Interviewer: What surface of the target does this binder cover?

Designer: A short helix, a strand and nearby loops, rich in lysine and arginine, on the PH domain of zebrafish Dedicator of cytokinesis protein 11. The binder is a helical miniprotein of 66 residues. All structures and binding effects here are computed, not measured.

Interviewer: The target sequence is: GVMKQGWLQKANINSSLSVSMKVFKRRYFYLSQLPDGSYILNSYKDEKNYKESKGSIYLDSCIDVVPCPKMRRNGFELKMQERYSHYLAADSEAEMEDWVNTIKQALL

The starting binder is: MSRRERREARRLARQRDRLIRRARDPEDREDIARDGRTYLRDRFGDEDPDVRRLKAAFERAIRAAQ

Each mutant is made from and compared with the best design so far, the reference. What happens with glutamine in place of Leu19 and arginine in place of Glu27?

Designer: Leu19, on the binder's first helix, grazes target Val23, while Glu27, on the second, forms a salt bridge with target Lys45. The mutant is predicted to bind worse. Its pose is uncertain, but putting a positive charge beside a lysine is a plausible cause.

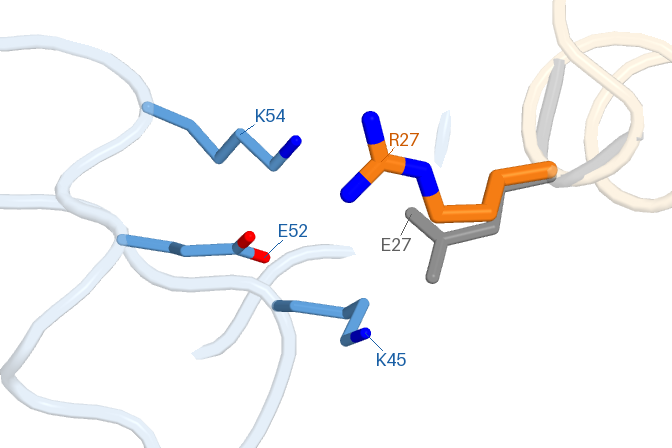
Arginine (orange) in place of Glu27 (gray), overlaid on the reference pose near target Lys45, Glu52 and Lys54 (blue). Dashes in these pictures mark polar contacts in a single prediction; the text counts only contacts that most of the models share.

Interviewer: And glutamate in place of Gln15, with histidine in place of Arg16?

Designer: Both first-helix residues hydrogen-bond to the target backbone, Gln15 at Met21 and Arg16 at Met21 and Lys22. Predicted affinity is lower. No reliable pose emerges, though glutamate lacks glutamine's hydrogen-bond donor and histidine lacks arginine's reach, so either could be responsible.

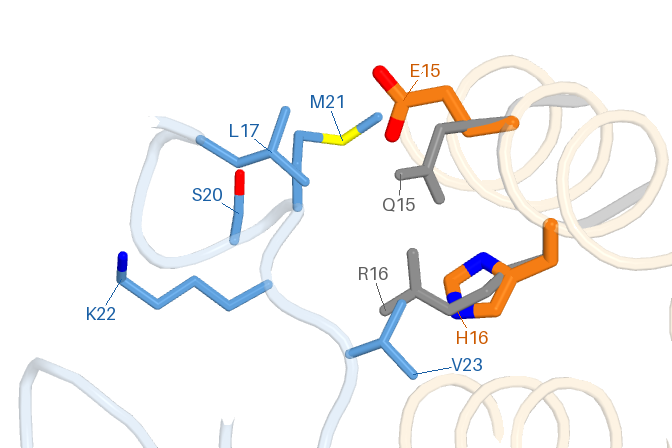
Glutamate in place of Gln15 and histidine in place of Arg16, overlaid on the reference pose near target Met21, Lys22 and Val23.

Interviewer: What about lysine in place of Arg16 and tyrosine in place of Arg34?

Designer: Besides its backbone bonds, Arg16 rests against target Val23. Arg34, on the second helix, lies against target Arg26. This pair is predicted to bind more weakly. The new contacts are unclear, and I can't separate the two effects.

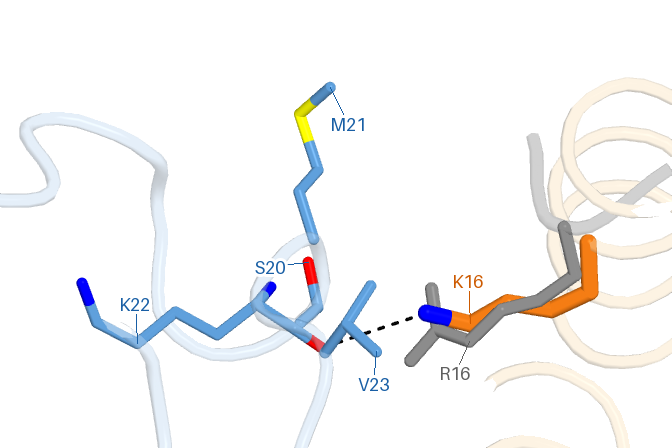
Lysine in place of Arg16, with target Ser20 through Val23.

Interviewer: Serine in place of Asp35, and glutamate in place of Asp42?

Designer: Both are on the second helix. Asp35 touches target Val23, hydrogen-bonds to target Phe24's backbone and pairs with target Arg72. Asp42 pairs with target Arg73. The mutant is predicted to bind worse. Without a dependable pose, I can only suggest that small, neutral serine cannot do all of Asp35's jobs.

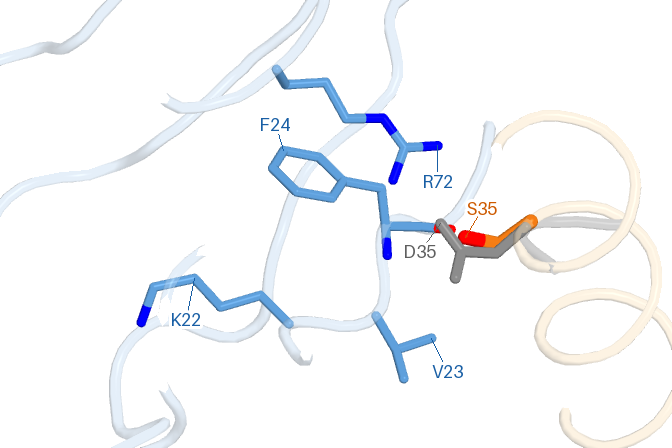
Serine in place of Asp35, overlaid on the reference pose near target Val23, Phe24 and Arg72.

Interviewer: How about lysine in place of both Leu12 and Arg16?

Designer: Leu12, on the first helix, just brushes target Ser20, and Arg16 holds the neighboring backbone. Predicted affinity is lower, and the binder's placement is unresolved. Lysine at 16 has now featured in two setbacks, hinting that charge cannot replace arginine's branched hydrogen-bonding group, though neither mutant isolates it.

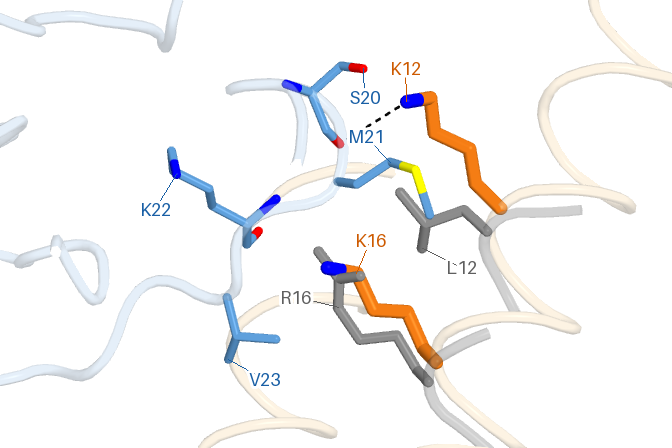
Lysines in place of Leu12 and Arg16, with target Ser20 through Val23.

Interviewer: And asparagine in place of both Glu27 and Asp42?

Designer: Those acids form salt bridges with target Lys45 and Arg73, respectively. The mutant is predicted to bind more weakly. Its geometry is in doubt, but neutral amides cannot make salt bridges, which probably matters on so positive a surface.

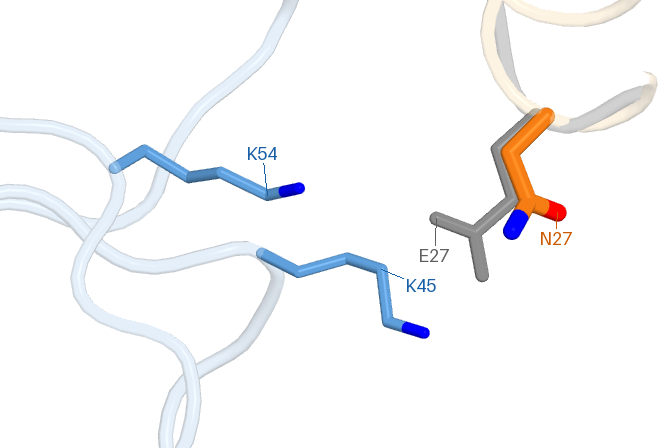
Asparagine in place of Glu27, overlaid on the reference pose near target Lys45 and Lys54.

Interviewer: What of isoleucine in place of Leu12 and glutamate in place of Asp31?

Designer: Leu12 has only that glancing contact with target Ser20. Asp31, on the second helix, leans on target Lys25 and pairs with target Arg27. This mutant is predicted to bind far more tightly and becomes the reference. Ile12 nestles against target Ser20 and Met21, and Glu31 forms salt bridges with both Lys25 and Arg27. Closer packing and a longer acidic reach may each contribute.

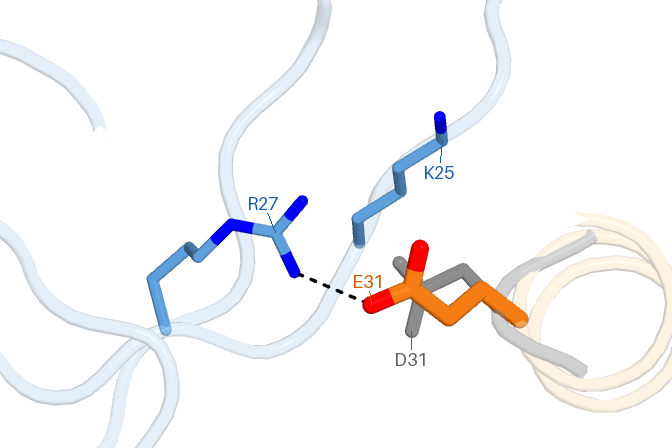
Glutamate in place of Asp31, with target Lys25 and Arg27.

Interviewer: Then aspartate in place of Glu27 and glutamate in place of Pro49?

Designer: Glu27 lies against target Lys45 and pairs with its charge. Pro49, on the third helix, has no lasting target contact. Predicted affinity is higher, so both mutations carry forward. Asp27 keeps the salt bridge without the packing, and Glu49 stays off the interface. The contacts don't explain the gain, although replacing proline might steady the helix.

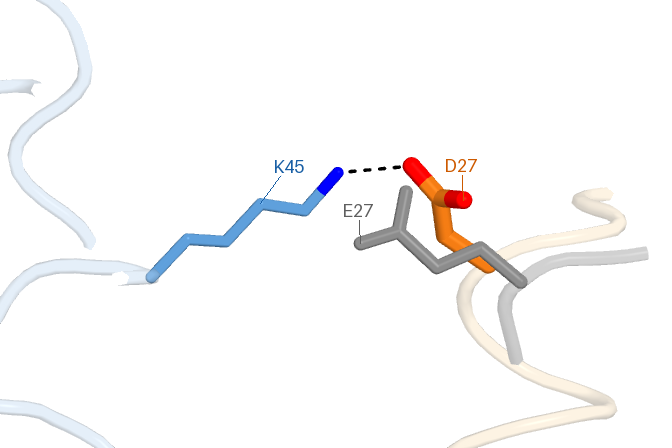
Aspartate in place of Glu27, with target Lys45.

Interviewer: What about aspartate in place of Gln15 and arginine in place of Thr38?

Designer: Gln15 touches target Met21 and bonds to its backbone. Thr38, on the second helix, skims target Gln9 and Arg72. The pair is predicted to bind far worse. Arg38 hydrogen-bonds to target Gln9 and Phe24's backbone, and binder Leu19 and Ile32 gain packing. However, Asp15 loses the backbone bond, and binder Arg34 leaves target Arg26. Those losses may outweigh the additions.

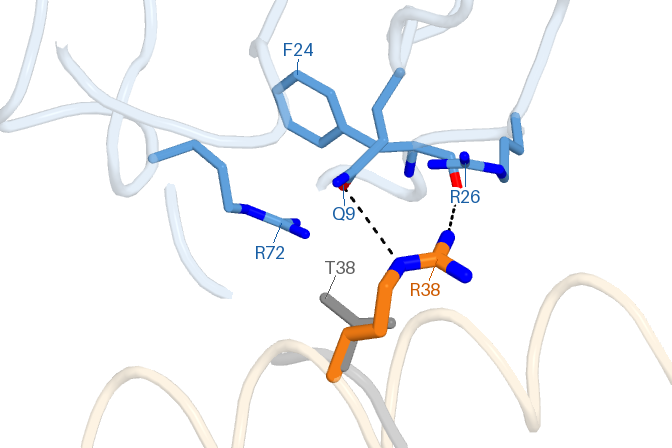
Arginine in place of Thr38, with target Gln9, Phe24, Arg26 and Arg72.

Interviewer: Suppose arginine in place of Thr38 comes with glutamine in place of Arg43?

Designer: Thr38 has those light contacts, and Arg43, on the same helix, has no consistent one. This mutant is predicted to bind more weakly. Arg38 again bonds to target Gln9, but sits near positive target Arg72, and binder Arg34 again loses target Arg26. An extra arginine may fit poorly among so many others.

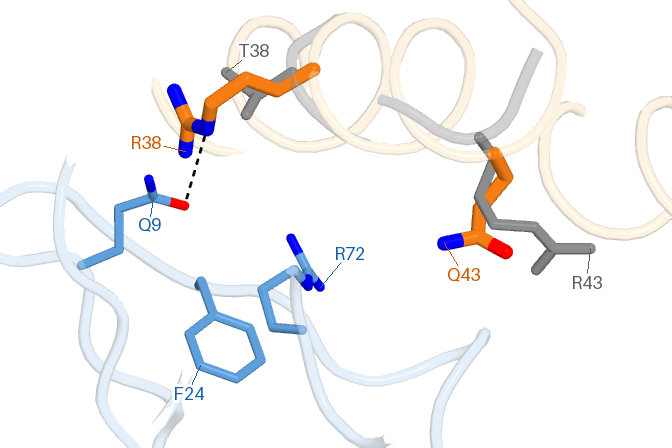
Arginine in place of Thr38 and glutamine in place of Arg43, with target Gln9, Phe24 and Arg72.

Interviewer: And aspartate in place of Gln15, with methionine in place of Ile32?

Designer: Gln15 bonds to target Met21's backbone, and Ile32, on the second helix, only just reaches target Val23. Predicted affinity is much lower. Met32 settles against Val23, but the backbone bond disappears again, as does binder Arg34's contact with target Arg26. Aspartate is probably too short, and lacks the donor, to stand in for glutamine.

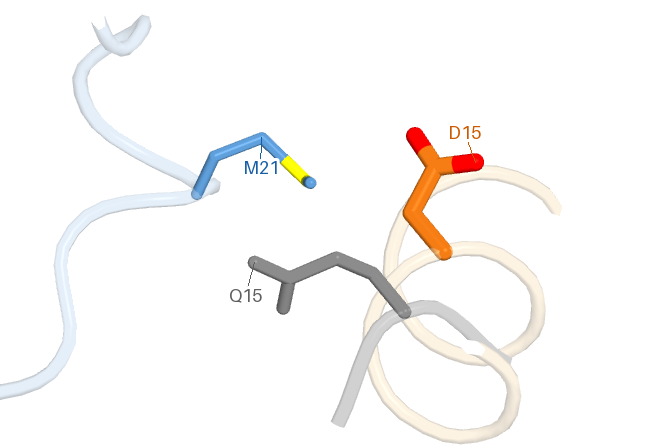
Aspartate in place of Gln15, with target Met21.

Interviewer: What about methionine in place of Ile32 and isoleucine in place of Val51?

Designer: Ile32 grazes target Val23, and Val51, on the third helix, makes no regular target contact. The mutant is predicted to bind far more weakly. There is no trustworthy pose to explain why. It does caution against blaming the previous result on Asp15 alone, since both mutants carry Met32.

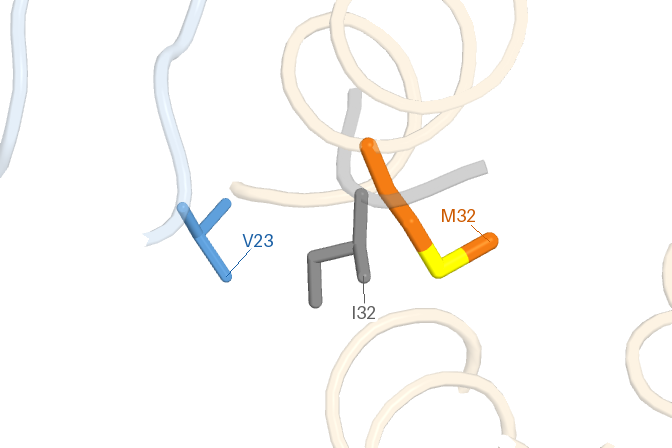
Methionine in place of Ile32, overlaid on the reference pose near target Val23.

Interviewer: Threonine in place of Tyr39, and glutamate in place of Asp42?

Designer: Tyr39, on the second helix, lies across target Ser20 and Arg72, and Asp42 pairs with target Arg73. Predicted affinity is far lower. Thr39 hardly reaches either partner, and Glu42 touches Arg73 without a salt bridge. Binder Arg43 gains contact with target Ser20, while binder Glu31 loses its bridge to target Lys25. Both the ring's bulk and the acid's length may matter.

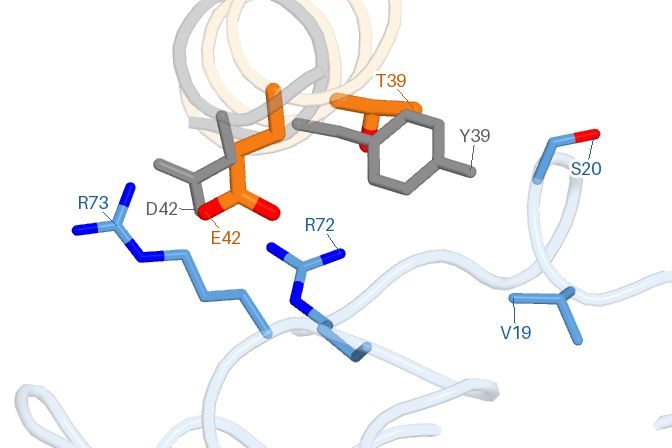
Threonine in place of Tyr39 and glutamate in place of Asp42, with target Val19, Ser20, Arg72 and Arg73.

Interviewer: What does isoleucine in place of Asp42 do alone?

Designer: Asp42 both touches target Arg73 and balances its charge. The mutant is predicted to bind much worse, and here one mutation is responsible. The pose is uncertain, but a hydrocarbon side chain cannot keep the salt bridge, which is the likely cost.

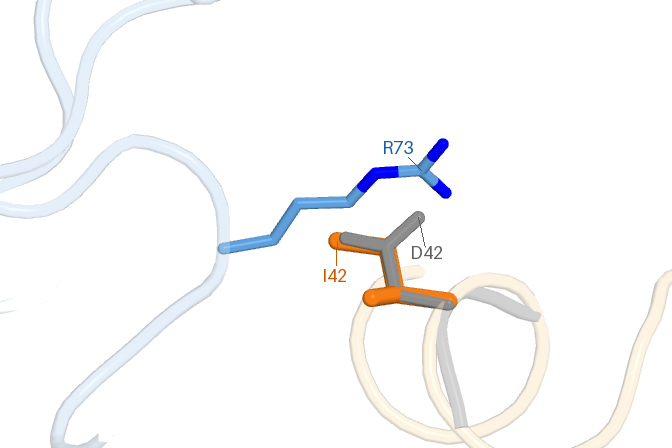
Isoleucine in place of Asp42, overlaid on the reference pose near target Arg73.

Interviewer: And valine in place of Ile12, with tyrosine in place of Asp42?

Designer: Ile12 sits against target Ser20 and Met21, and Asp42 against target Arg73. This pair is predicted to bind much more weakly. The new contacts cannot be assigned, but losing the acid is again a suspect, and the smaller valine may pack less well.

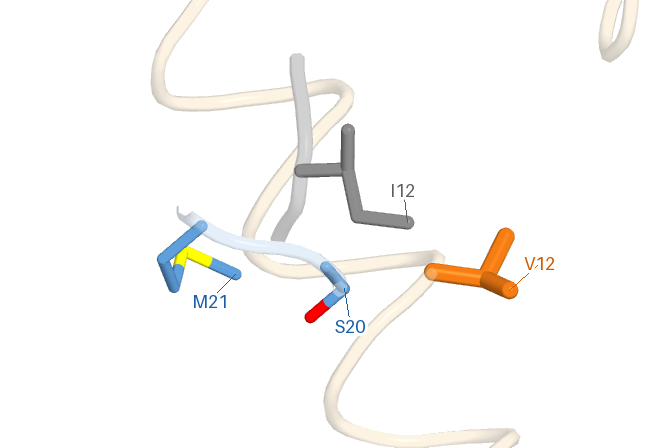
Valine in place of Ile12, overlaid on the reference pose near target Ser20 and Met21.

Interviewer: How about arginine in place of Lys55?

Designer: Lys55, on the third helix, has no persistent contact with the target. The mutant is predicted to bind better and becomes the reference. Arg55 has no such contact either, so the interface offers no explanation.

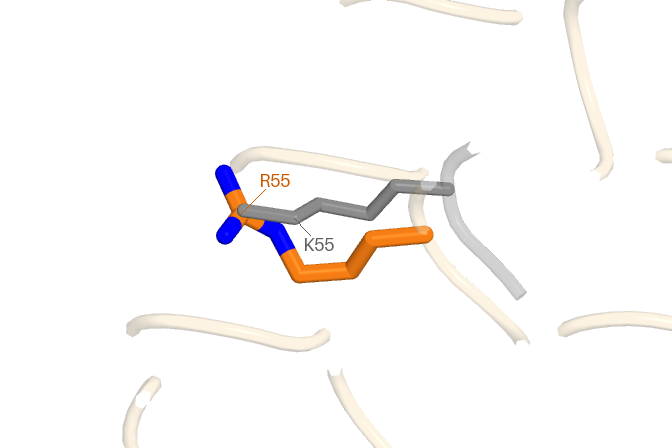
Arginine in place of Lys55, with no target residue close enough to draw.

Interviewer: On that reference, what about aspartate in place of Gln15 and arginine in place of Thr38?

Designer: Gln15 still bonds to target Met21's backbone, and Thr38 brushes target Arg72. Predicted affinity is again far lower. Arg38 bonds to target Gln9 and binder Leu19 meets target Met21, but the backbone bond goes, binder Ile12 loses Met21, and binder Arg34 loses target Arg26. The new contacts again seem a poor exchange.

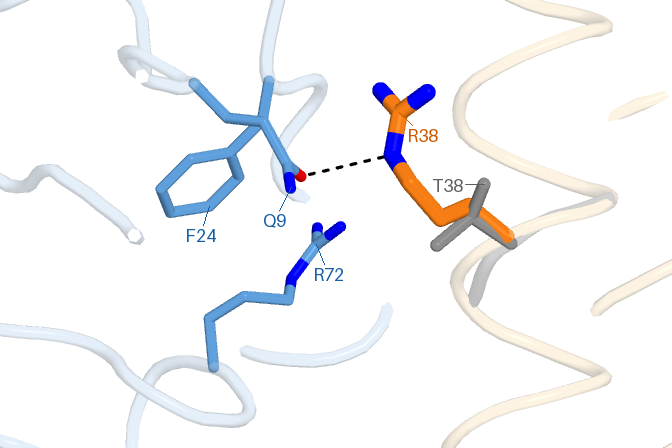
Arginine in place of Thr38, with target Gln9, Phe24 and Arg72.

Interviewer: Which design comes out best overall?

Designer: The one carrying Ile12, Asp27, Glu31, Glu49 and Arg55. It is predicted to bind far better than the starting binder, with a confidently modelled interface.

Its sequence is: MSRRERREARRIARQRDRLIRRARDPDDREEIARDGRTYLRDRFGDEDEDVRRLRAAFERAIRAAQ

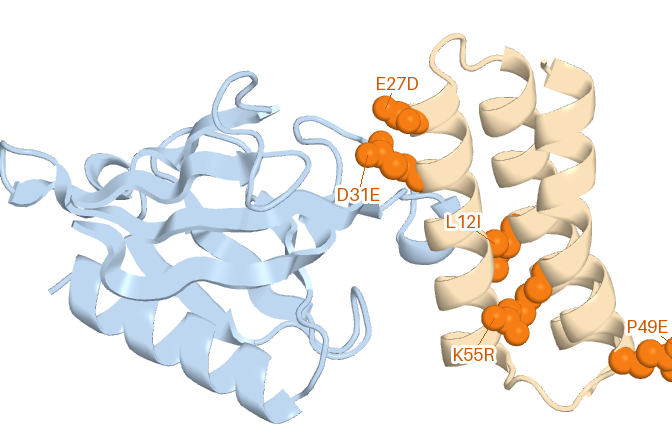
The whole final complex, with the target pale blue, the binder pale orange and side chains that differ from the start as orange spheres.

Interviewer: So what does this target want from a binder?

Designer: The predictions favor a row of acids on the second helix facing the target's positive charges. Binder Asp27, Asp28, Glu31, Asp35 and Asp42 pair with target Lys45, Lys25, Arg27, Arg72 and Arg73, respectively. Length seems to matter too, with glutamate favored at 31 and aspartate at 42. Beside them, binder Tyr39 supplies a broad ring against target Ser20 and Arg72.

On the first helix, they favor branched, hydrophobic Ile12 against target Ser20 and Met21, with Gln15 and Arg16 hydrogen-bonding to the target's backbone. Binder Glu8 and Arg11 also bond to Ser20 in the final model. Glu49 and Arg55 accompany predicted gains without steady target contacts.

The predictions argue against neutralizing or reversing those acids, shortening the side chains at 15, 16 or 39, and introducing arginine at 38 or methionine at 32. Most of that evidence comes from paired mutations, so the firmest lesson at the interface is to keep Asp42 facing target Arg73.